The target is 7,8-dihydroneopterin aldolase.

Target sequence: MTDSITLTGLAVRANHGVFDFERENGQTFVIDVTVWLDLAPAAAGDALLATVHYGELAEAVHHAVASDPVDLIETVAERVARVALSFAGVERVRATVHKPDAPIAVPFGDVAVTVERDRAWAGLAESDGPVGRRREPAPDELRSTGREGAAS

Starting minibinder sequence: RTLQEVFNAMSDELVAGEVSRAGFEEFRAAIREAAPQSPRYRELAERLDPIARRPADNLGEFRAELREINREANQELNAQMLVAELRRNQ

The predicted pose of the binder on its target:
């Protein structure tokens, strides 16, 4: 799939890092995310429900980065990738996490980690329902949304 | 206010898209106070001077430049904190 949606420069305050001062003070992380999906159905029908809503994607990524501090931006990048792949129809994702304020003793411009991941990496079926719908956690979830025969 | 608190306040204004003269001047003053001990803060203070001379109560038109300066200011602060942490562990 060559069609994509790209979010660039999503700024998030968060506390990821190995040092206590990072965990306490926080810093700004910047996220770029590209998702690959077939855009032709949405474009042909002018149909929002046939694509990934980039506002919902941005909010989901923002929340995932802002929450639950971890040590490594590699871990943050994989978390972003899982969030993006949880949107139905997304076949592949590229996630870049920038940490421009990283505590490095020499001057530098930026440091970033980029991962590319697909549905097979995430353990997802090739396609899991309507395009653009964010996949809910599988265990313990209520069946209210899945009982209408969309139980695939 | 600590450098961290001042820089966080500038970050908040930049996210909001508005940069007040008061917020700018607090940011500039903090960097100028730190400049004698840091070549990087001295350089940043010099970059802030032209902005300080502009006659405006809202400096939002300088958001992009102020965002970059604030990023570099935070980077220097975190570098200083890392060095301090490493010295404590040595």
């Amino acid at each position: 799939m060559t069609d994509s949606i790209t979010l660039t420069g999503l700024a998030v305050r968060a506390n990821h890092g190995v040092f206590d001062f990072e965990r306490e003070n926080g810093q700004t992380f910047v996220i770029d995310v590209t998702v690959w999906l077939d855009l032709a159905p949405a474009a042909a029908g002018d149909a929002l429900l046939a694509t990934v809503h980039y506002g919902e994607l941005a909010e989901a990524v923002h929340h995932a980065v802002a929450s639950d501090p971890v040590d490594l931006i590699e871990t943050v990048a994989e978390r972003v990738a899982r969030v993006a792949l949880s949107f139905a129809g997304v076949e592949r994702v590229r996630a870049t996490v920038h940490k421009p304020d990283a505590p490095i003793a020499v001057p530098f411009g930026d440091v970033a980690v980029t991962v590319e991941r697909d549905r097979a990496w995430a353990g997802l079926a090739e396609s899991d329902g309507p395009v653009g719908r964010r996949r809910e956690p599988a265990p313990d979830e209520l069946r209210s949304t899945g009982r209408e025969g969309a139980a695939s | 206010r600590t450098l961290q608190e001042v820089f966080n306040a500038m970050s908040d204004e930049l996210v909001a898209g508005e940069v007040s003269r008061a917020g700018f001047e607090e940011f500039r003053a903090a960097i100028r106070e730190a400049a004698p001990q840091s070549p990087r803060y001295r350089e940043l203070a010099e970059r802030l001077d032209p902005i300080a001379r502009r006659p405006a109560d809202n400096l939002g038109e300088f958001r992009a430049e102020l965002r970059e300066i604030n990023r570099e200011a935070n980077q220097e602060l975190n570098a200083q904190m890392l060095v301090a942490e490493l010295r404590r562990n040595q």

Every structure and binding outcome here is a computed prediction, not a measurement.

## Variant 1: position 78

The first mutation to the starting binder is asparagine 78 to valine, in helix 4. Asn78 rests against the target's Phe21 and Pro103 and hydrogen-bonds to its Asp101 backbone. Computed binding goes down sharply, and the starting design remains the running best. No reliable complex is predicted. Valine's side chain cannot form that hydrogen bond, which may account for the loss.

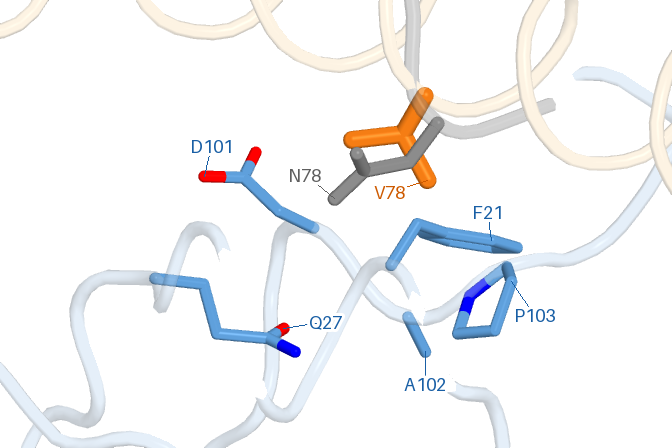
Asparagine 78 to valine, with the old side chain gray, the new one orange, and target residues including Phe21, Asp101 and Pro103 blue. These views use one predicted model apiece and draw its polar contacts as dashes; the discussion ignores those that don't recur across predictions.

## Variant 2: positions 58, 81 and 84

This variant combines asparagine 58 to aspartate, methionine 81 to tyrosine and alanine 84 to serine. Of the old residues, only Met81 steadily touches the target, at Phe21. Predicted binding is essentially unchanged, and the mutations are dropped. Tyr81 meets the same ring, so either side chain seems able to cover it.

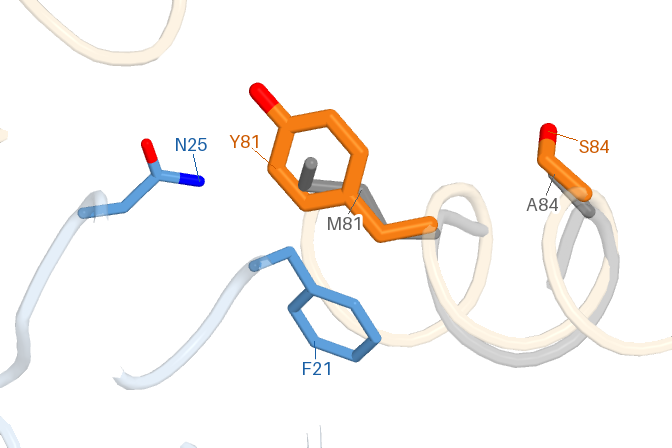
Methionine 81 to tyrosine and alanine 84 to serine, with target Phe21 and Asn25.

## Variant 3: positions 15 and 85

Valine 15 to isoleucine, in helix 1, accompanies glutamate 85 to tyrosine, in helix 4. Val15 has no steady partner, while Glu85 lies against target Phe19. Computed binding stays about level, so neither is kept. Ile15 reaches target Ala11 and Tyr85 touches target Phe19 and Phe21, but binder Asn78 loses contact with Phe21. The gains and the loss may cancel.

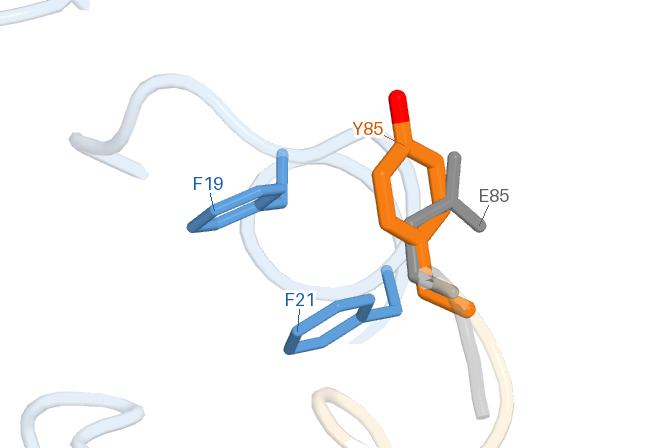
Glutamate 85 to tyrosine, beside target Phe19 and Phe21.

## Variant 4: positions 71, 81 and 82

Helix 4 takes arginine 71 to tyrosine, methionine 81 to tryptophan and leucine 82 to lysine. On the target, Arg71 touches Pro100 and hydrogen-bonds to the Gly109 backbone, Met81 covers Phe21, and Leu82 sits among Phe19, Pro103 and Ile104. The variant is predicted to bind far worse and is discarded. It has no dependable placement. Putting a charged lysine into a hydrophobic patch is a plausible cause, though either new aromatic could contribute.

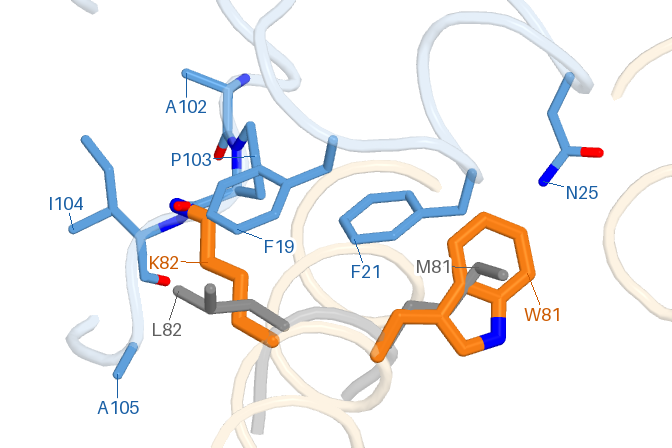
Leucine 82 to lysine and methionine 81 to tryptophan, overlaid on the earlier pose near target Phe19, Phe21, Pro103 and Ile104.

## Variant 5: position 85

Glutamate 85 to tyrosine now comes alone, at the contact with target Phe19. Computed binding hardly moves, and glutamate stays. Tyr85 keeps that contact, while binder Asn78 again parts from target Phe21. An aromatic ring here apparently brings no net advantage.

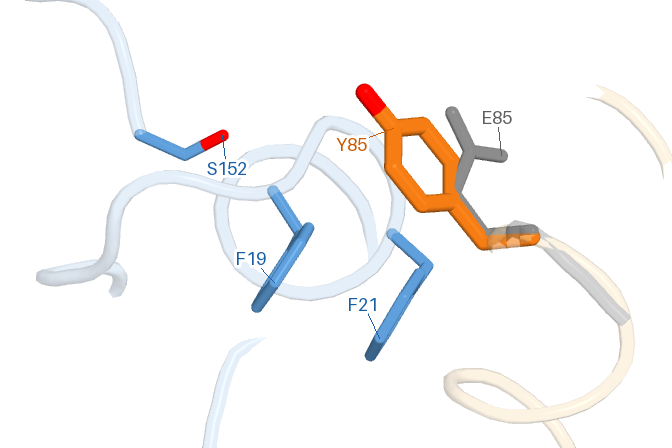
Glutamate 85 to tyrosine, with target Phe19, Phe21 and Ser152.

## Variant 6: positions 15 and 31

Valine 15 to isoleucine is paired with isoleucine 31 to threonine, in helix 2. Neither old residue consistently touches the target. The pair is computed to be favorable, and this becomes the running best. Ile15 lies against target Arg13, while Thr31 makes no steady contact. Isoleucine's extra carbon may help it reach the nonpolar stem of the arginine, but it brought no net gain in variant 3, so neither mutation can take sole credit.

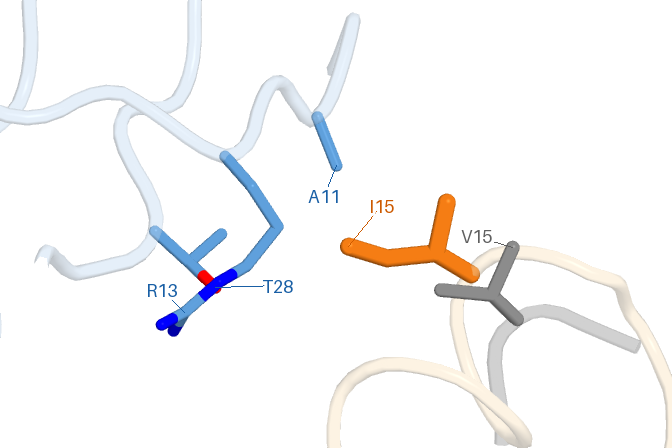
Valine 15 to isoleucine, near target Ala11, Arg13 and Thr28.

## Variant 7: positions 15, 78 and 79

The mutations are isoleucine 15 to glutamate, asparagine 78 to histidine and alanine 79 to tryptophan. On the target, Ile15 touches Arg13, Asn78 meets Pro103 and bonds to the Asp101 backbone, and Ala79 grazes Ile104. Computed binding goes down steeply, and all three are dropped. The complex is too uncertain to give contacts. Larger side chains at 78 and 79 may crowd the target loop, and glutamate gives up the hydrophobic character of position 15.

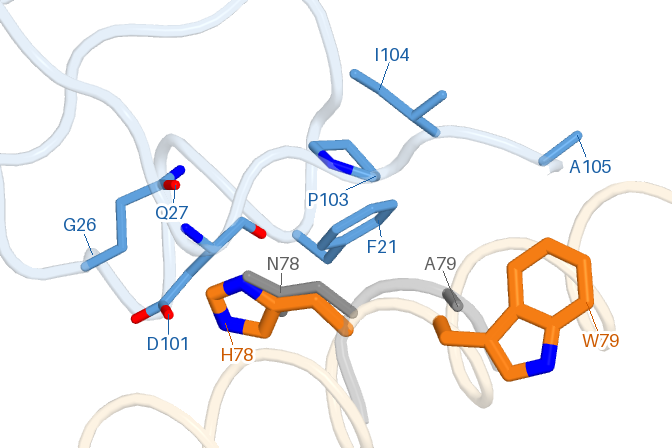
Asparagine 78 to histidine and alanine 79 to tryptophan, with target Phe21, Asp101, Pro103 and Ile104.

## Variant 8: position 82

Leucine 82 to tyrosine replaces a side chain nestled among target Phe19, Pro103, Ile104 and Ala105. This is predicted to bind worse, so leucine stays. Tyr82 keeps the same partners, and binder Gln75 gains a contact with target Asp101. The contacts do not explain the decline; perhaps the patch fits leucine better than a flat ring with a polar tip.

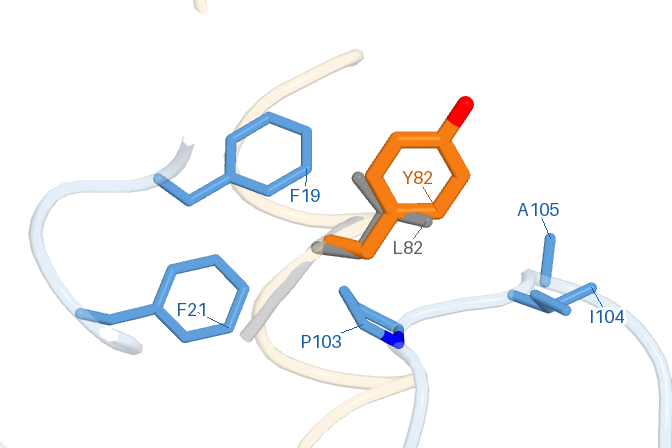
Leucine 82 to tyrosine, among target Phe19, Pro103, Ile104 and Ala105.

## Variant 9: position 78

Asparagine 78 to tyrosine alters the residue that touches target Pro103 and hydrogen-bonds to the Asp101 backbone. The mutation is computed to be strongly unfavorable and is not kept. No convincing bound arrangement emerges. Since compact valine also fares badly, the site probably depends on asparagine's particular shape and amide group.

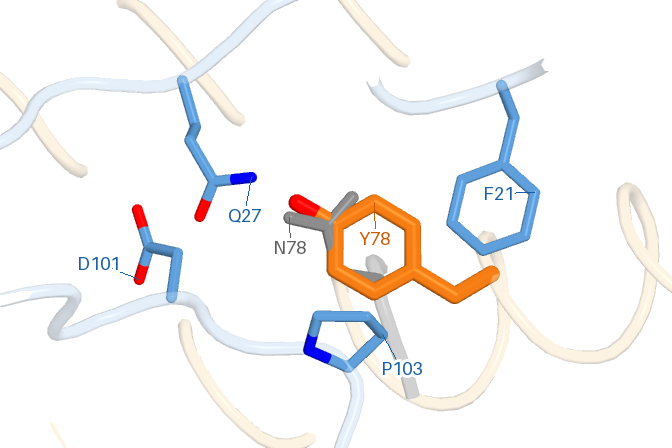
Asparagine 78 to tyrosine, with target Phe21, Gln27, Asp101 and Pro103.

## Variant 10: positions 7, 58 and 81

Phenylalanine 7 to leucine joins asparagine 58 to aspartate and methionine 81 to tyrosine. Only Met81 has a regular target partner, Phe21. Computed binding goes up, and all three enter the running best. Tyr81 holds that contact, while Leu7 and Asp58 have no steady ones, leaving the gain unexplained at the interface. The mutations at 58 and 81 were part of neutral variant 2, which suggests a role for Leu7, but the backgrounds differ and its effect is not isolated.

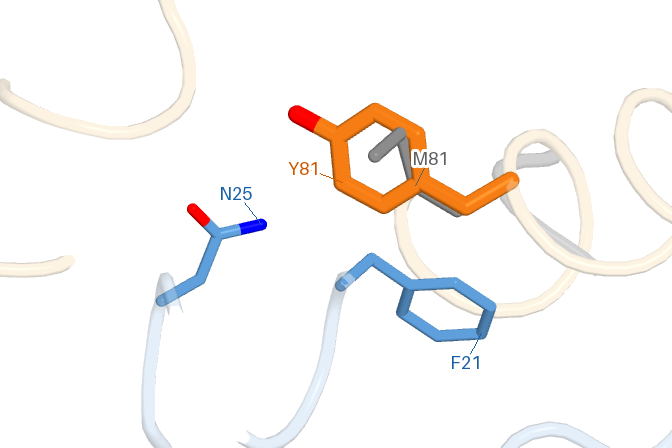
Methionine 81 to tyrosine, beside target Phe21 and Asn25.

## Variant 11: position 12

Aspartate 12 to tryptophan changes a helix 1 residue that only brushes target Arg13. Predicted binding is far worse, and aspartate is retained. The binder cannot be placed reliably. Tryptophan may be too bulky here, or a negative charge near the arginine may matter more than the light contact suggests.

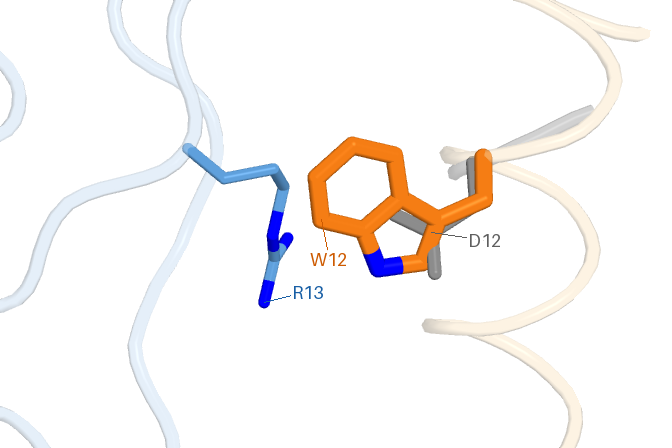
Aspartate 12 to tryptophan, overlaid on the earlier pose beside target Arg13.

## Variant 12: position 85

Glutamate 85 to tyrosine is tried with Tyr81 now one helical turn away, and Glu85 still resting on target Phe19. Computed binding is about the same, and the running best stands. Tyr85 simply takes over the contact, suggesting that the position tolerates both chemistries.

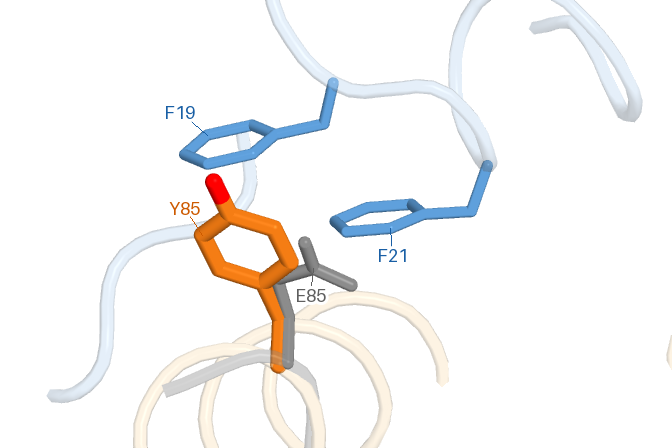
Glutamate 85 to tyrosine, near target Phe19 and Phe21.

## Variant 13: positions 8, 12 and 15

Helix 1 takes asparagine 8 to tyrosine, aspartate 12 to tryptophan and isoleucine 15 to leucine. All three old residues meet target Arg13: Asn8 by a hydrogen bond, Asp12 lightly, and Ile15 by packing that extends to target Ala11. The set is computed to be highly unfavorable and is discarded. Its contacts cannot be read with confidence. Trp12 alone produces a large loss in variant 11, so little can be concluded about the other two.

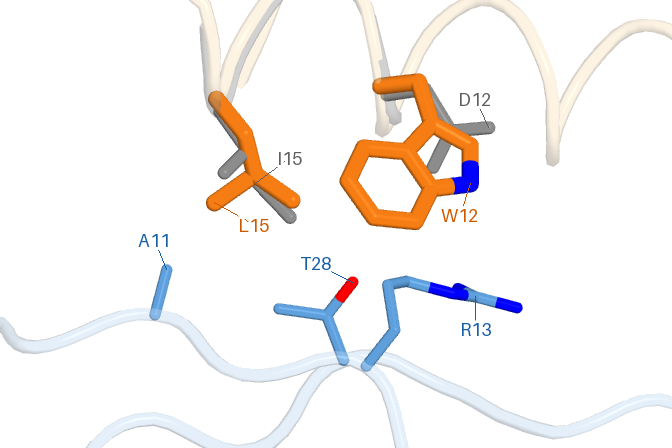
Isoleucine 15 to leucine and aspartate 12 to tryptophan, overlaid on the earlier pose with target Ala11, Arg13 and Thr28.

## Variant 14: positions 41, 81 and 82

This variant combines tyrosine 41 to leucine, tyrosine 81 to methionine and leucine 82 to alanine. Tyr41 has no steady target contact, Tyr81 covers target Phe21, and Leu82 meets target Phe19, Pro103, Ile104 and Ala105. Computed binding goes down, and none is kept.

Ala82 touches target Phe19 and Phe21 but no longer reaches the other three residues. Binder Ile15 loses target Arg13, and binder Glu85 hydrogen-bonds to the backbone of target Asp20, bringing two negative charges close. Lost leucine packing probably lets the binder shift, although the other mutations may share in this.

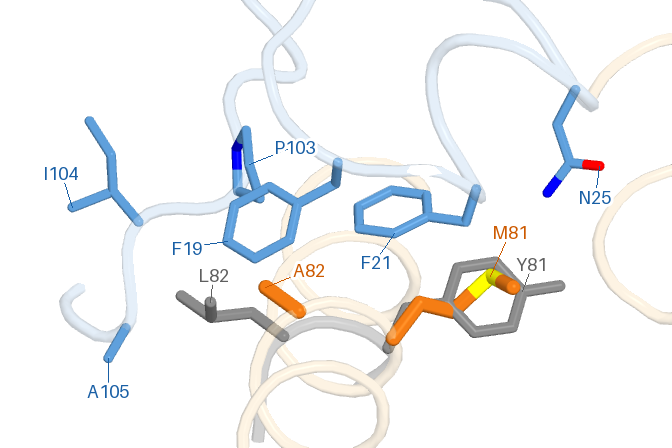
Leucine 82 to alanine and tyrosine 81 to methionine, with target Phe19, Phe21, Pro103, Ile104 and Ala105.

## Variant 15: position 61

Glutamate 61 to arginine reverses the charge of a binder loop residue with no steady target partner. Predicted binding is much the same, and glutamate stays. Arg61 finds no partner either, so its charge is probably too distant to matter.

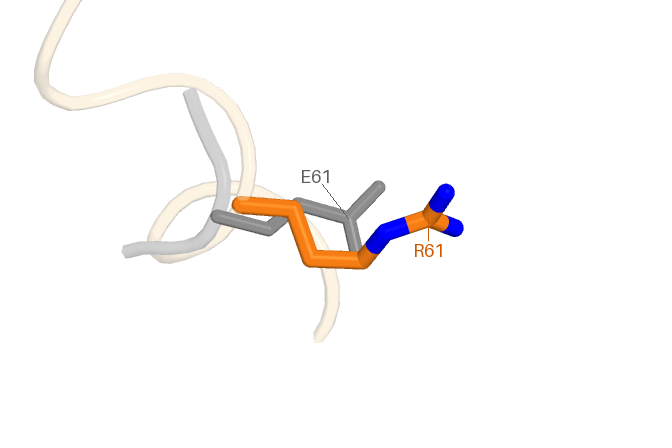
Glutamate 61 to arginine, with no target residue close enough to draw.

## Variant 16: positions 11 and 71

Serine 11 to threonine comes with arginine 71 to tyrosine. Ser11 skims target Arg13 and Thr28, while Arg71 touches target Pro100 and bonds to the Gly109 backbone. The pair is predicted to bind much worse and is dropped. No trustworthy complex results. Tyr71 also appears in variant 4, so its ring may fit poorly, but it is never tested alone, and threonine's added methyl could crowd the target strands.

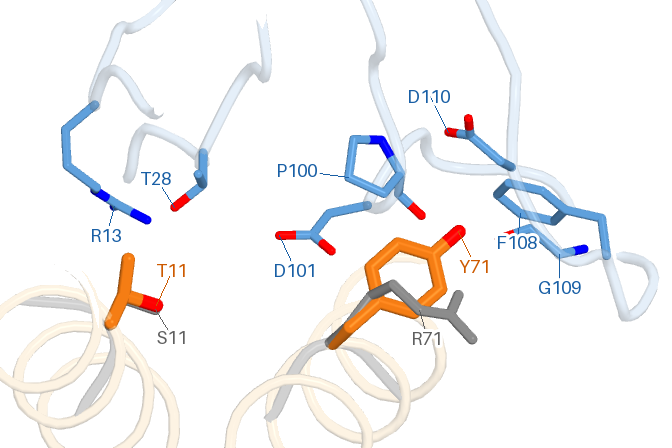
Arginine 71 to tyrosine and serine 11 to threonine, overlaid on the earlier pose with target Arg13, Thr28, Pro100 and Gly109.

## Variant 17: position 71

Arginine 71 to valine shortens the side chain that lies on target Pro100 and hydrogen-bonds to the Gly109 backbone. Computed binding goes up, making this the running best. Val71 keeps the proline contact without the hydrogen bond. A compact nonpolar group may suit the proline ring better than a long, flexible, charged one. In this design binder Gln75 bonds to the Gly109 backbone, which may also compensate.

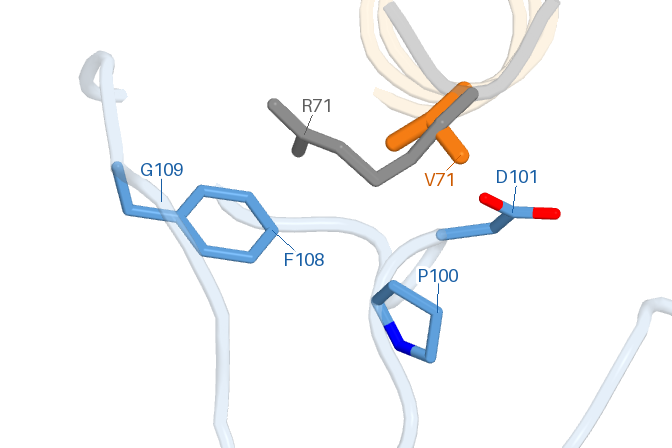
Arginine 71 to valine, near target Pro100, Asp101, Phe108 and Gly109.

## Variant 18: position 4

Glutamine 4 to tyrosine replaces a residue that both touches and hydrogen-bonds to target Asn25. The mutation is computed to be very unfavorable, and glutamine stays. Tyr4 still touches Asn25 and bonds to the target backbone there and at Gly26. Meanwhile, target Arg13 gains packing from binder Asn8 and loses it from binder Ser11. Helix 1 may be displaced, but these contacts do not explain so large a loss.

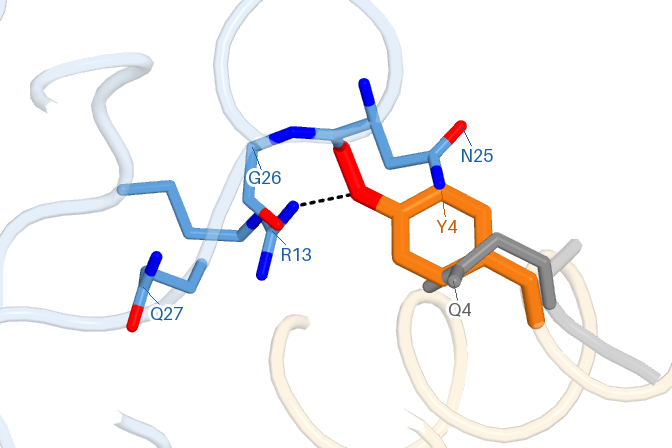
Glutamine 4 to tyrosine, with target Arg13, Asn25, Gly26 and Gln27.

## The resulting design

Variant 17 is the overall best and is predicted to bind far better than the start. It carries phenylalanine 7 to leucine, valine 15 to isoleucine, isoleucine 31 to threonine, asparagine 58 to aspartate, arginine 71 to valine and methionine 81 to tyrosine.

Final sequence: RTLQEVLNAMSDELIAGEVSRAGFEEFRAATREAAPQSPRYRELAERLDPIARRPADDLGEFRAELREINVEANQELNAQYLVAELRRNQ

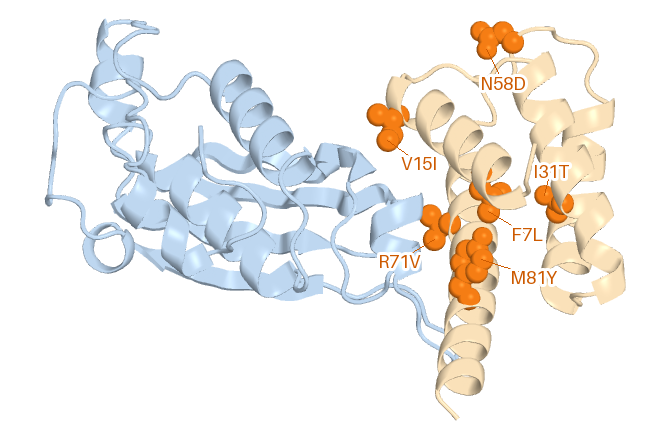
The final complex, with the target pale blue, the binder pale orange, and side chains that differ from the start as orange spheres.

## What this target wants from a binder

The predictions favor a helix 4 that offers the target's loops both nonpolar packing and amide hydrogen bonds. Position 78 is best left as asparagine, bonded to the target's Asp101 backbone. Position 82 prefers leucine against target Phe19 and Pro103 to Ala105, and position 71 prefers compact valine against target Pro100. Binder Asn74 and Gln75 also engage that loop, though neither is varied. There is more freedom at 81, where methionine or tyrosine covers target Phe21, and at 85, where glutamate or tyrosine meets target Phe19.

On helix 1, the favored design has polar Gln4 and Asn8 hydrogen-bonding to target Asn25 and Arg13, small Ser11 and Asp12 beside that arginine, and hydrophobic Ile15 across target Ala11 and Arg13. Binder Leu7, Thr31 and Asp58 arrive in favorable combinations, but their individual roles are unresolved.

The predictions argue against tyrosine at 4, 78 or 82, tryptophan at 12 and valine at 78. Tyrosine at 71 and lysine or alanine at 82 are also suspect, on evidence from combined mutations only. Side-chain fit appears to matter more to computed binding than added bulk or extra contacts.